Biochemist: The target is a glutaredoxin domain-containing protein from Candidatus Methanollivieraceae: MHKNRRFLAYGNQRFPTIKIFTLPVCPKCHLLMDKMEELGIKFEELTMTDPEPQTELLMNDIYTNVTPVLFLNGRYYTHRDLFDGEYVRENIIKLLEGREVK

The starting binder is an antibody Fv, with its heavy (HC) and light (LC) chains each numbered sequentially: VH: QVQLKESGPGLVAPSQSLSITCTVSGFSPTVHQDHWVRQPPGKGLEWLGVIRFNGQTSYNSALMSRVSISKDNSKSQVFLKMKSLQTDDTAMYYCARVVFIKGVPGHQLTYWGQGTSVTVSS VL: QAVVTQESALTTSPGETVTLTCRSSTGAVTTVNKANWVQEKPDHLFTGLIGGTSNRNPGVPARFSGSLIGDKAALTITGAQTEDEAIYFCALWYNRKWVFGGGTKLTVL

The predicted pose of the binder on its target:
């Protein structure tokens, strides 16, 4: 039975959680996480030294051993999708800007 | 306005452990970093470590075996723990919050606590 | 281990322009180092001025600016005031870690 419109307007949690798949030694992982923080992006970090993150990538046909991998808006983006040299690609930044939290 | 306040033991005996609490009040962005920095008497600043909003930590390489940072989001508190204190750990200890300014790239060590004095002496 | 070097002391006068510098032992300072400038006033009052090389924190007077000059980060005070007498620390970001410089004591006479 329910709640009024104002309560439902805060239901912004219907987007999937942003996830970054990392390894302990990963300079590019830190560049991406720094950029996401600068943009006000809330995210979950999953280390590939754990079996569950490895299994998630394999079950989604992501067969890379190079990190980072970013899960954003239902898609997995690999290192090549994410970076131009040491810079996060502009198309990724624009997608992230839509996910800023307060 | 974000405000930070450190609370610590003041005096600690050598070889004992230090615990300092940073209490954060006021409005703050959800995405932030909390840093610990110390200043020994008559010396400059030494960075100790960071905890990010998601609980990830990084530490000063020279101190990482002795330093631990944690937080309790429900209480808006950040904790510094150091073990095996010696007299050269005597310093002012500060927490500082990095916030991210909308439309402005970069990490901003914007807010600093007043500091708490820790003396390591028998 | 990176070492961050600053002038130990500088003297200026009210109304003058003064520039403080911040050098990295690892090479040229770039925007990747996210240079920060922090002011210490008596007694142990710390205020963040500049971060991300050039970005003023809220409430910081416009006379403070940050930049890269040659291979160094720089803090410029245009039209120094007597209340700017303080110690100024720079901090450079090195892959998850801050390294602070030794601080510059600015005297305004």
């Amino acid at each position: 039975m329910h709640k009024n419109r104002r309560f439902l307007a805060y239901g912004n949690q219907r987007f999937p959680t942003i996830k970054i798949f990392t390894l302990p030694v990963c300079p590019k992982c830190h560049l991406l996480m720094d950029k996401m923080e600068e943009l006000g992006i809330k995210f979950e970090e999953l280390t590939m030294t754990d079996p569950e993150p490895q299994t998630e990538l394999l079950m989604n046909d992501i067969y890379t051993n190079v990190t980072p991998v970013l899960f954003l808006n239902g898609r997995y983006y690999t290192h090549r999708d994410l970076f131009d040299g040491e810079y996060v690609r502009e198309n990724i930044i624009k997608l992230l800007e839509g996910r800023e939290v307060k | 306005q974000v405000q930070l306040k450190e609370s610590g033991p003041g005096l600690v005996a050598p070889s004992q452990s230090l615990s300092i609490t940073c209490t954060v009040s006021g409005f703050s962005p959800t995405v932030h970093q909390d840093h610990w920095v110390r200043q020994p008497p008559g010396k400059g600043l030494e960075w100790l470590g960071v905890i990010r909003f998601n609980g990830q930590t990084s530490y000063n390489s020279a101190l990482m075996s002795r330093v631990s940072i944690s937080k309790d989001n429900s209480k808006s508190q950040v904790f510094l723990k150091m073990k095996s204190l010696q007299t050269d750990d005597t310093a002012m200890y500060y927490c500082a919050r990095v916030v991210f300014i909308k439309g402005v790239p970069g990490h901003q060590l914007t807010y600093w606590g007043q500091g708490t004095s820790v003396t390591v002496s028998s | 281990q990176a070492v961050v070097t600053q002038e130990s002391a500088l003297t200026t006068s009210p109304g003058e322009t003064v520039t403080l510098t911040c050098r990295s032992s690892t090479g040229a300072v770039t925007t990747v180092n996210k240079a920060n400038w922090v002011q210490e006033k008596p007694d142990h009052l710390f205020t963040g001025l500049i971060g991300g090389t050039s970005n003023r924190n809220p409430g910081v007077p416009a006379r403070f600016s940050g930049s890269l000059i040659g291979d160094k980060a720089a803090l410029t005070i245009t039209g120094a005031q007597t209340e700017d007498e303080a110690i100024y620390f720079c901090a450079l970001w090195y892959n998850r870690k801050w390294v602070f410089g030794g601080g510059t004591k600015l005297t305004v006479l």

How does it sit?

Structural biologist: Mainly against an acidic helix. HC Arg52 forms salt bridges with target Asp34 and Glu37, and LC Lys34 forms one with target Glu38. HC Val31 and Phe53 reach the target loop from Gly40 to Phe43. All structures and binding outcomes here are computational estimates, not measurements.

Biochemist: Could HC Phe53Tyr/Phe100Pro/His107Tyr with LC Arg96Met tighten the predicted hold?

Structural biologist: No, it comes out far looser, with no reliable placement. HC Phe100 and His107 originally lie against the acidic helix, HC Phe53 touches the target loop, and LC Arg96 hydrogen-bonds to target His30. No single replacement can be blamed.

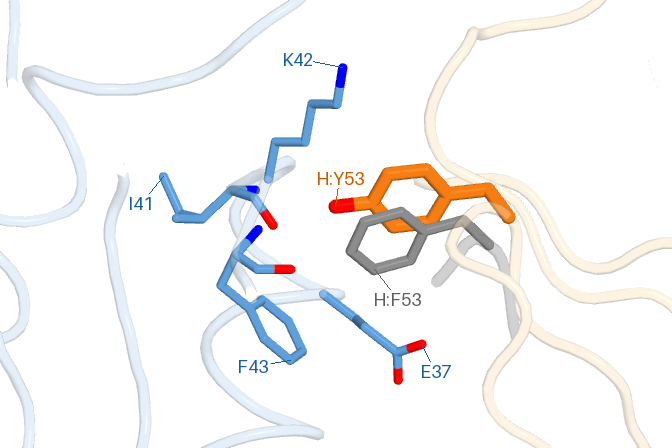
HC Phe53Tyr, overlaid on the earlier pose near target Glu37 and Ile41 to Phe43, with the old side chain gray, the new orange and target residues blue. Throughout, dashed lines are the polar contacts of just the one model drawn; the discussion ignores those that don't recur across predictions.

Biochemist: Is HC Val31Trp predicted to bind worse than our reference, the starting design?

Structural biologist: No, better, and it becomes the reference. In CDR-H1, valine touches target Glu37 and Gly40. Tryptophan spans Gly40, Ile41, Lys42 and Val101 and hydrogen-bonds to the Glu37 backbone. Its broad ring probably covers surface that valine cannot reach.

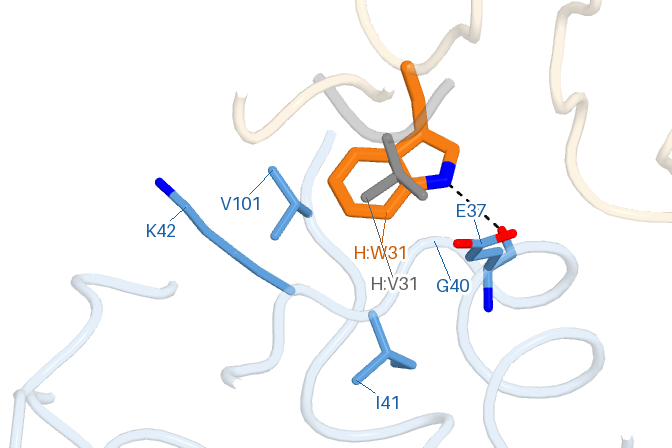
HC Val31Trp beside target Glu37, Gly40, Ile41, Lys42 and Val101.

Biochemist: How would you rate HC His107Leu?

Structural biologist: Very harmful, the prediction suggests. This CDR-H3 histidine now hydrogen-bonds to target Glu37 and Glu38. Leucine cannot, which may explain why the variant has no dependable pose.

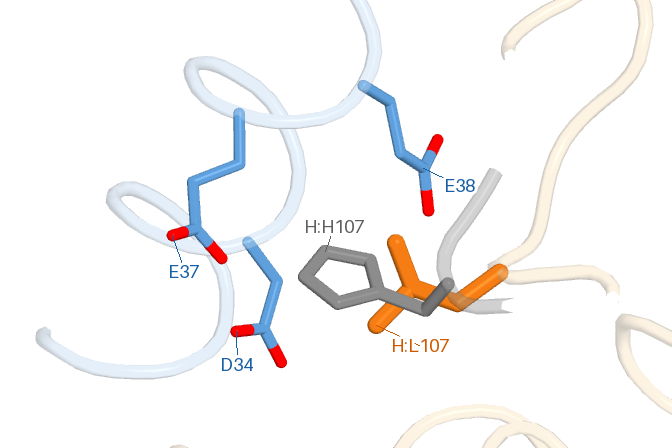
HC His107Leu near target Asp34, Glu37 and Glu38.

Biochemist: Should we consider HC Phe53Tyr alone a downgrade?

Structural biologist: No, essentially a lateral move in the model, so the reference stands. Either ring in CDR-H2 rests against target Lys42, and the hydroxyl adds no contact.

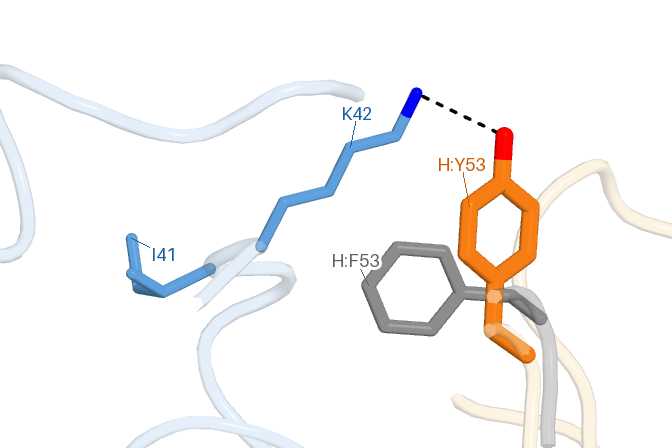
HC Phe53Tyr beside target Ile41 and Lys42.

Biochemist: Could HC Phe53Tyr/Gln56Lys/His107Leu with LC Trp93Arg give a tighter hold?

Structural biologist: Yes, a tighter one is predicted, and all four carry forward. In CDR-L3, Arg93 trades tryptophan's hydrogen bond to target Asp34 for salt bridges with Asp34 and Glu37. HC Leu107 lies against target Glu37 and Glu38 without histidine's hydrogen bonds. HC Tyr53 gains a hydrogen bond to the target's Phe43 backbone, while HC Lys56 only grazes target Glu45, which glutamine hydrogen-bonded. Perhaps arginine satisfies the acidic patch and makes leucine tolerable, but the gain belongs to the combination.

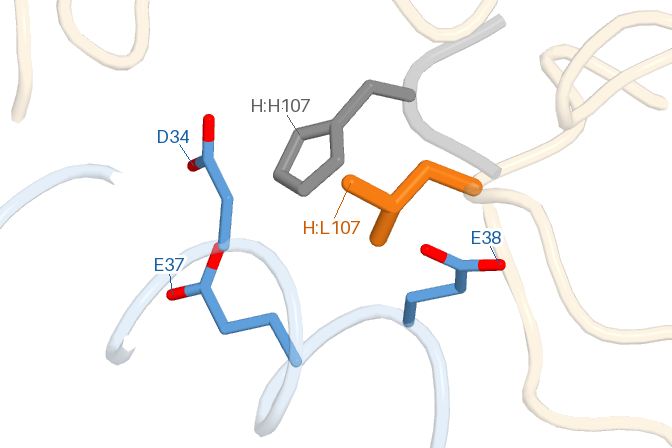
HC His107Leu with target Asp34, Glu37 and Glu38.

Biochemist: Does HC Leu107Thr make a worse binder than this reference?

Structural biologist: Yes, far worse by prediction, and its placement is uncertain. Threonine is shorter and branches near the backbone, so it may fail to cover target Glu37 and Glu38 as leucine does.

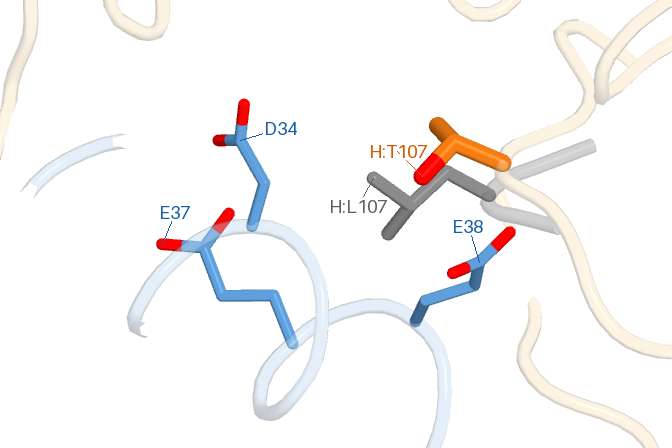
HC Leu107Thr near target Asp34, Glu37 and Glu38.

Biochemist: What is your rating of LC Arg93Lys?

Structural biologist: Most likely very harmful to modelled binding. Yet lysine keeps the salt bridges with target Asp34 and Glu37, and only HC Pro105's contact with target Glu38 disappears. The contacts hardly explain so large a drop. Arginine's flat, branched tip may bridge the carboxylates better.

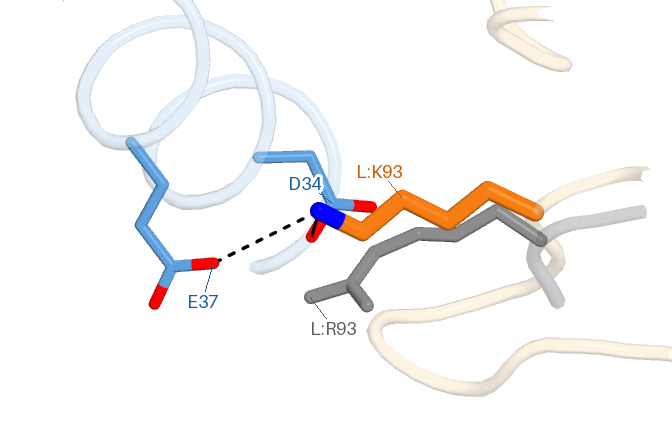
LC Arg93Lys with target Asp34 and Glu37.

Biochemist: Would HC Lys102Tyr count as a downgrade?

Structural biologist: Yes, a predicted downgrade. This CDR-H3 lysine forms a salt bridge with target Glu100. Tyrosine still touches that residue, but losing the charge pairing plausibly costs something.

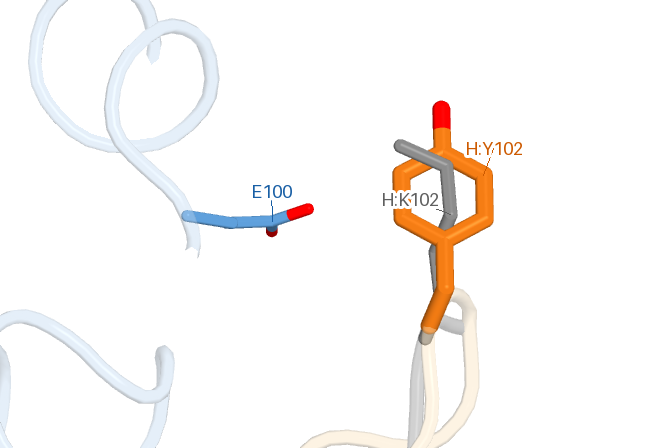
HC Lys102Tyr beside target Glu100.

Biochemist: Might LC Lys34Tyr strengthen the grip?

Structural biologist: Yes, the computed grip is far stronger, making this the reference. The CDR-L1 lysine pairs with target Glu38 but also sits near the positive target Lys35. Tyrosine lies against Asp34 and Glu38 and hydrogen-bonds to Glu38, presumably keeping a polar link without the repulsion. HC Gly106 also gains a backbone-to-backbone hydrogen bond with target Glu38. The HC Lys102 salt bridge disappears, so it is evidently not indispensable.

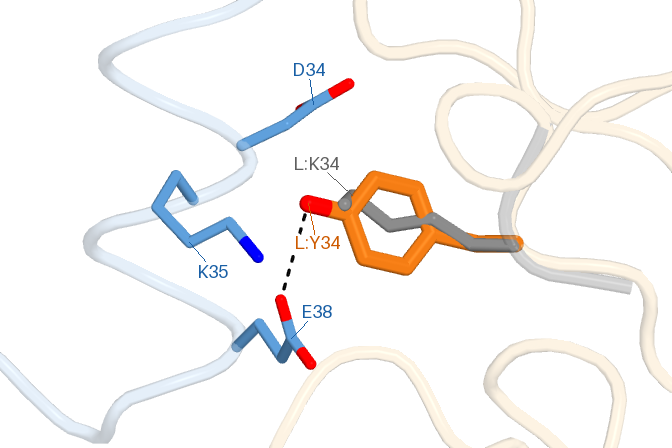
LC Lys34Tyr with target Asp34, Lys35 and Glu38.

Biochemist: Is the binder worse after HC Lys56Ile?

Structural biologist: No, it is expected to bind about the same, and lysine stays. In the current reference, this CDR-H2 lysine forms a salt bridge with target Glu45, whereas isoleucine makes no consistent contact. That pairing seems to contribute little.

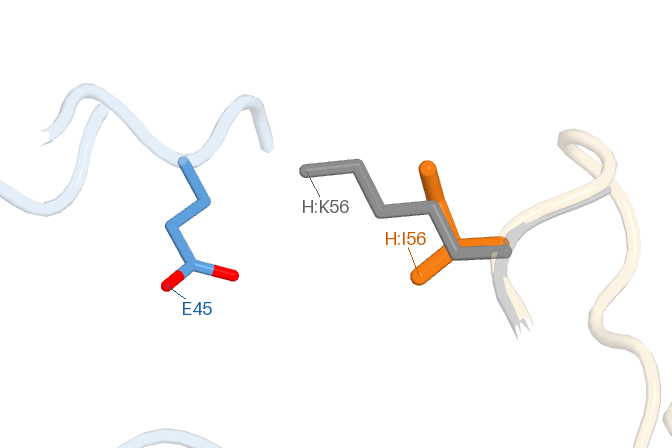
HC Lys56Ile near target Glu45.

Biochemist: How do you rate HC Trp31Arg/Phe100Met/Leu107Arg with LC Arg96Thr?

Structural biologist: Very harmful in the prediction, with no trustworthy pose. It removes the HC rings covering the target loop and the leucine against the helix. LC Arg96's current salt bridges with target Asp34 and Glu37 go too. Individual costs cannot be separated, but adding arginines against an acidic target is no guarantee.

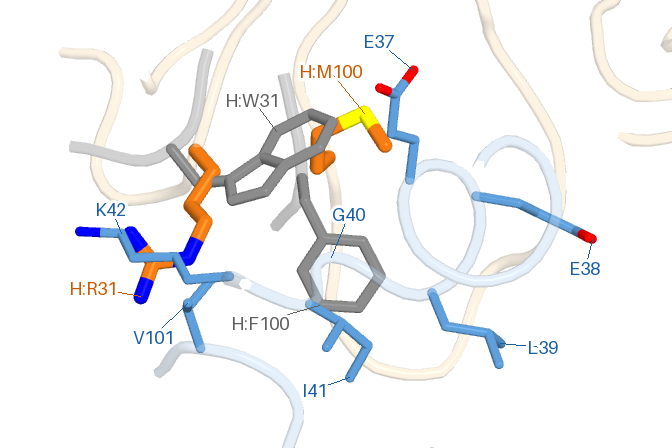
HC Trp31Arg/Phe100Met, overlaid on the earlier pose near target Glu37 to Lys42 and Val101.

Biochemist: Is HC Phe100Val a step down?

Structural biologist: No, a sideways step in predicted binding, and it is not adopted. Valine keeps this CDR-H3 position's contacts with target Leu39 and Gly40 but loses Glu100. A smaller hydrophobic side chain apparently suffices.

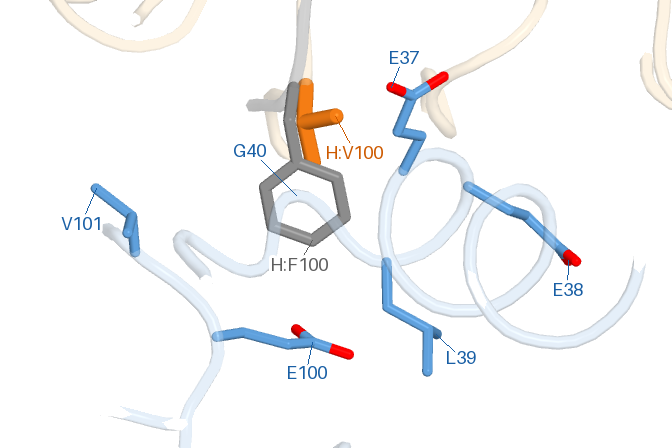
HC Phe100Val near target Glu37 to Gly40, Glu100 and Val101.

Biochemist: Could LC Val32Ile tighten the hold?

Structural biologist: No, the modelled hold stays similar, so valine remains. Both side chains in CDR-L1 touch target Leu31 and Tyr87, and the extra carbon finds no new partner.

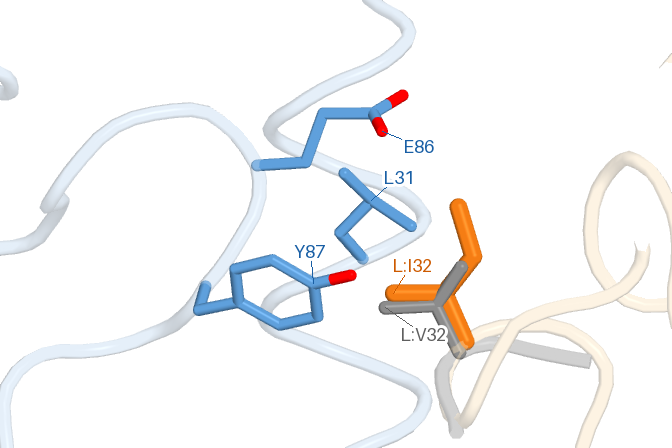
LC Val32Ile near target Leu31, Glu86 and Tyr87.

Biochemist: Does HC Tyr53Asn bind worse than the reference?

Structural biologist: Yes, it is predicted to. Tyrosine rests against target Lys42 and hydrogen-bonds to the Phe43 backbone. Asparagine scarcely reaches Lys42, and HC Trp31 loses its contact with that lysine too. The smaller side chain probably leaves the loop poorly covered.

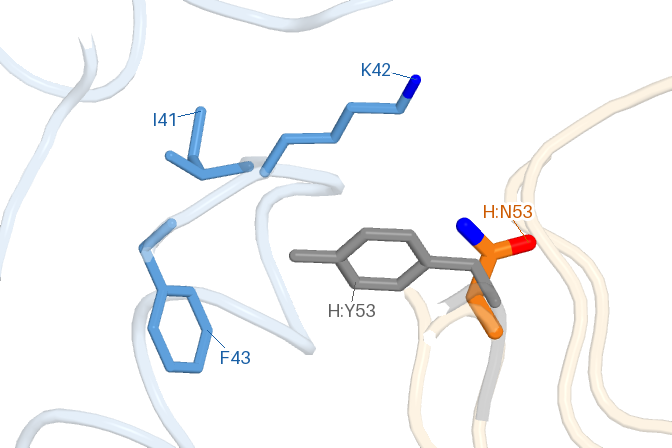
HC Tyr53Asn near target Ile41, Lys42 and Phe43.

Biochemist: How would you rate HC Tyr53Phe?

Structural biologist: Most likely neutral for computed binding, and tyrosine stays. Phenylalanine loses the hydrogen bond but touches target Glu37, Lys42 and Phe43. The ring appears to matter more than the hydroxyl.

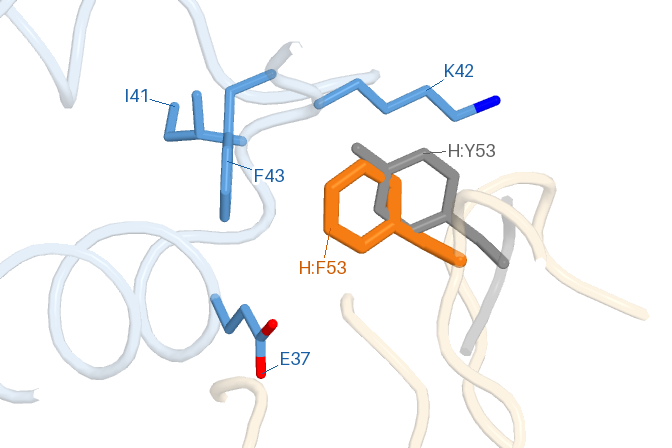
HC Tyr53Phe with target Glu37, Ile41, Lys42 and Phe43.

Biochemist: Which design is best overall?

Structural biologist: The one carrying HC Val31Trp/Phe53Tyr/Gln56Lys/His107Leu and LC Lys34Tyr/Trp93Arg. It is predicted to bind far better than the start, with a confidently modelled interface.

Its sequence is: VH: QVQLKESGPGLVAPSQSLSITCTVSGFSPTWHQDHWVRQPPGKGLEWLGVIRYNGKTSYNSALMSRVSISKDNSKSQVFLKMKSLQTDDTAMYYCARVVFIKGVPGLQLTYWGQGTSVTVSS VL: QAVVTQESALTTSPGETVTLTCRSSTGAVTTVNYANWVQEKPDHLFTGLIGGTSNRNPGVPARFSGSLIGDKAALTITGAQTEDEAIYFCALRYNRKWVFGGGTKLTVL

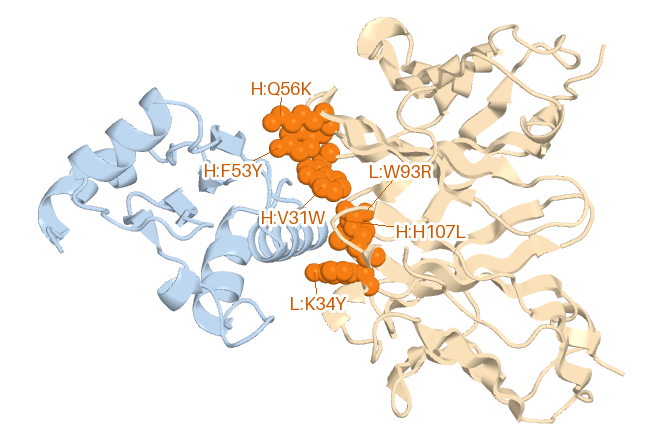
The whole final complex, with the target pale blue, the binder pale orange and side chains that differ from the start as orange spheres.

Biochemist: What does this target want from a binder?

Structural biologist: The predictions favor arginines facing target Asp34 and Glu37, particularly at LC 93, with LC Arg96 and HC Arg52 alongside. Near target Glu38 and Lys35, they favor a neutral hydrogen-bonding ring, tyrosine at LC 34. The target loop from Gly40 to Phe43 suits broad aromatics: tryptophan at HC 31 and tyrosine or phenylalanine at HC 53. HC 107 depends on its surroundings, with leucine disfavored as a lone replacement but accepted in the combination that includes LC Arg93.

HC 56, HC 100 and LC 32 tolerate the aliphatic alternatives tried. The predictions argue against lysine at LC 93 or LC 34, tyrosine at HC 102, and small polar side chains at HC 53 or HC 107.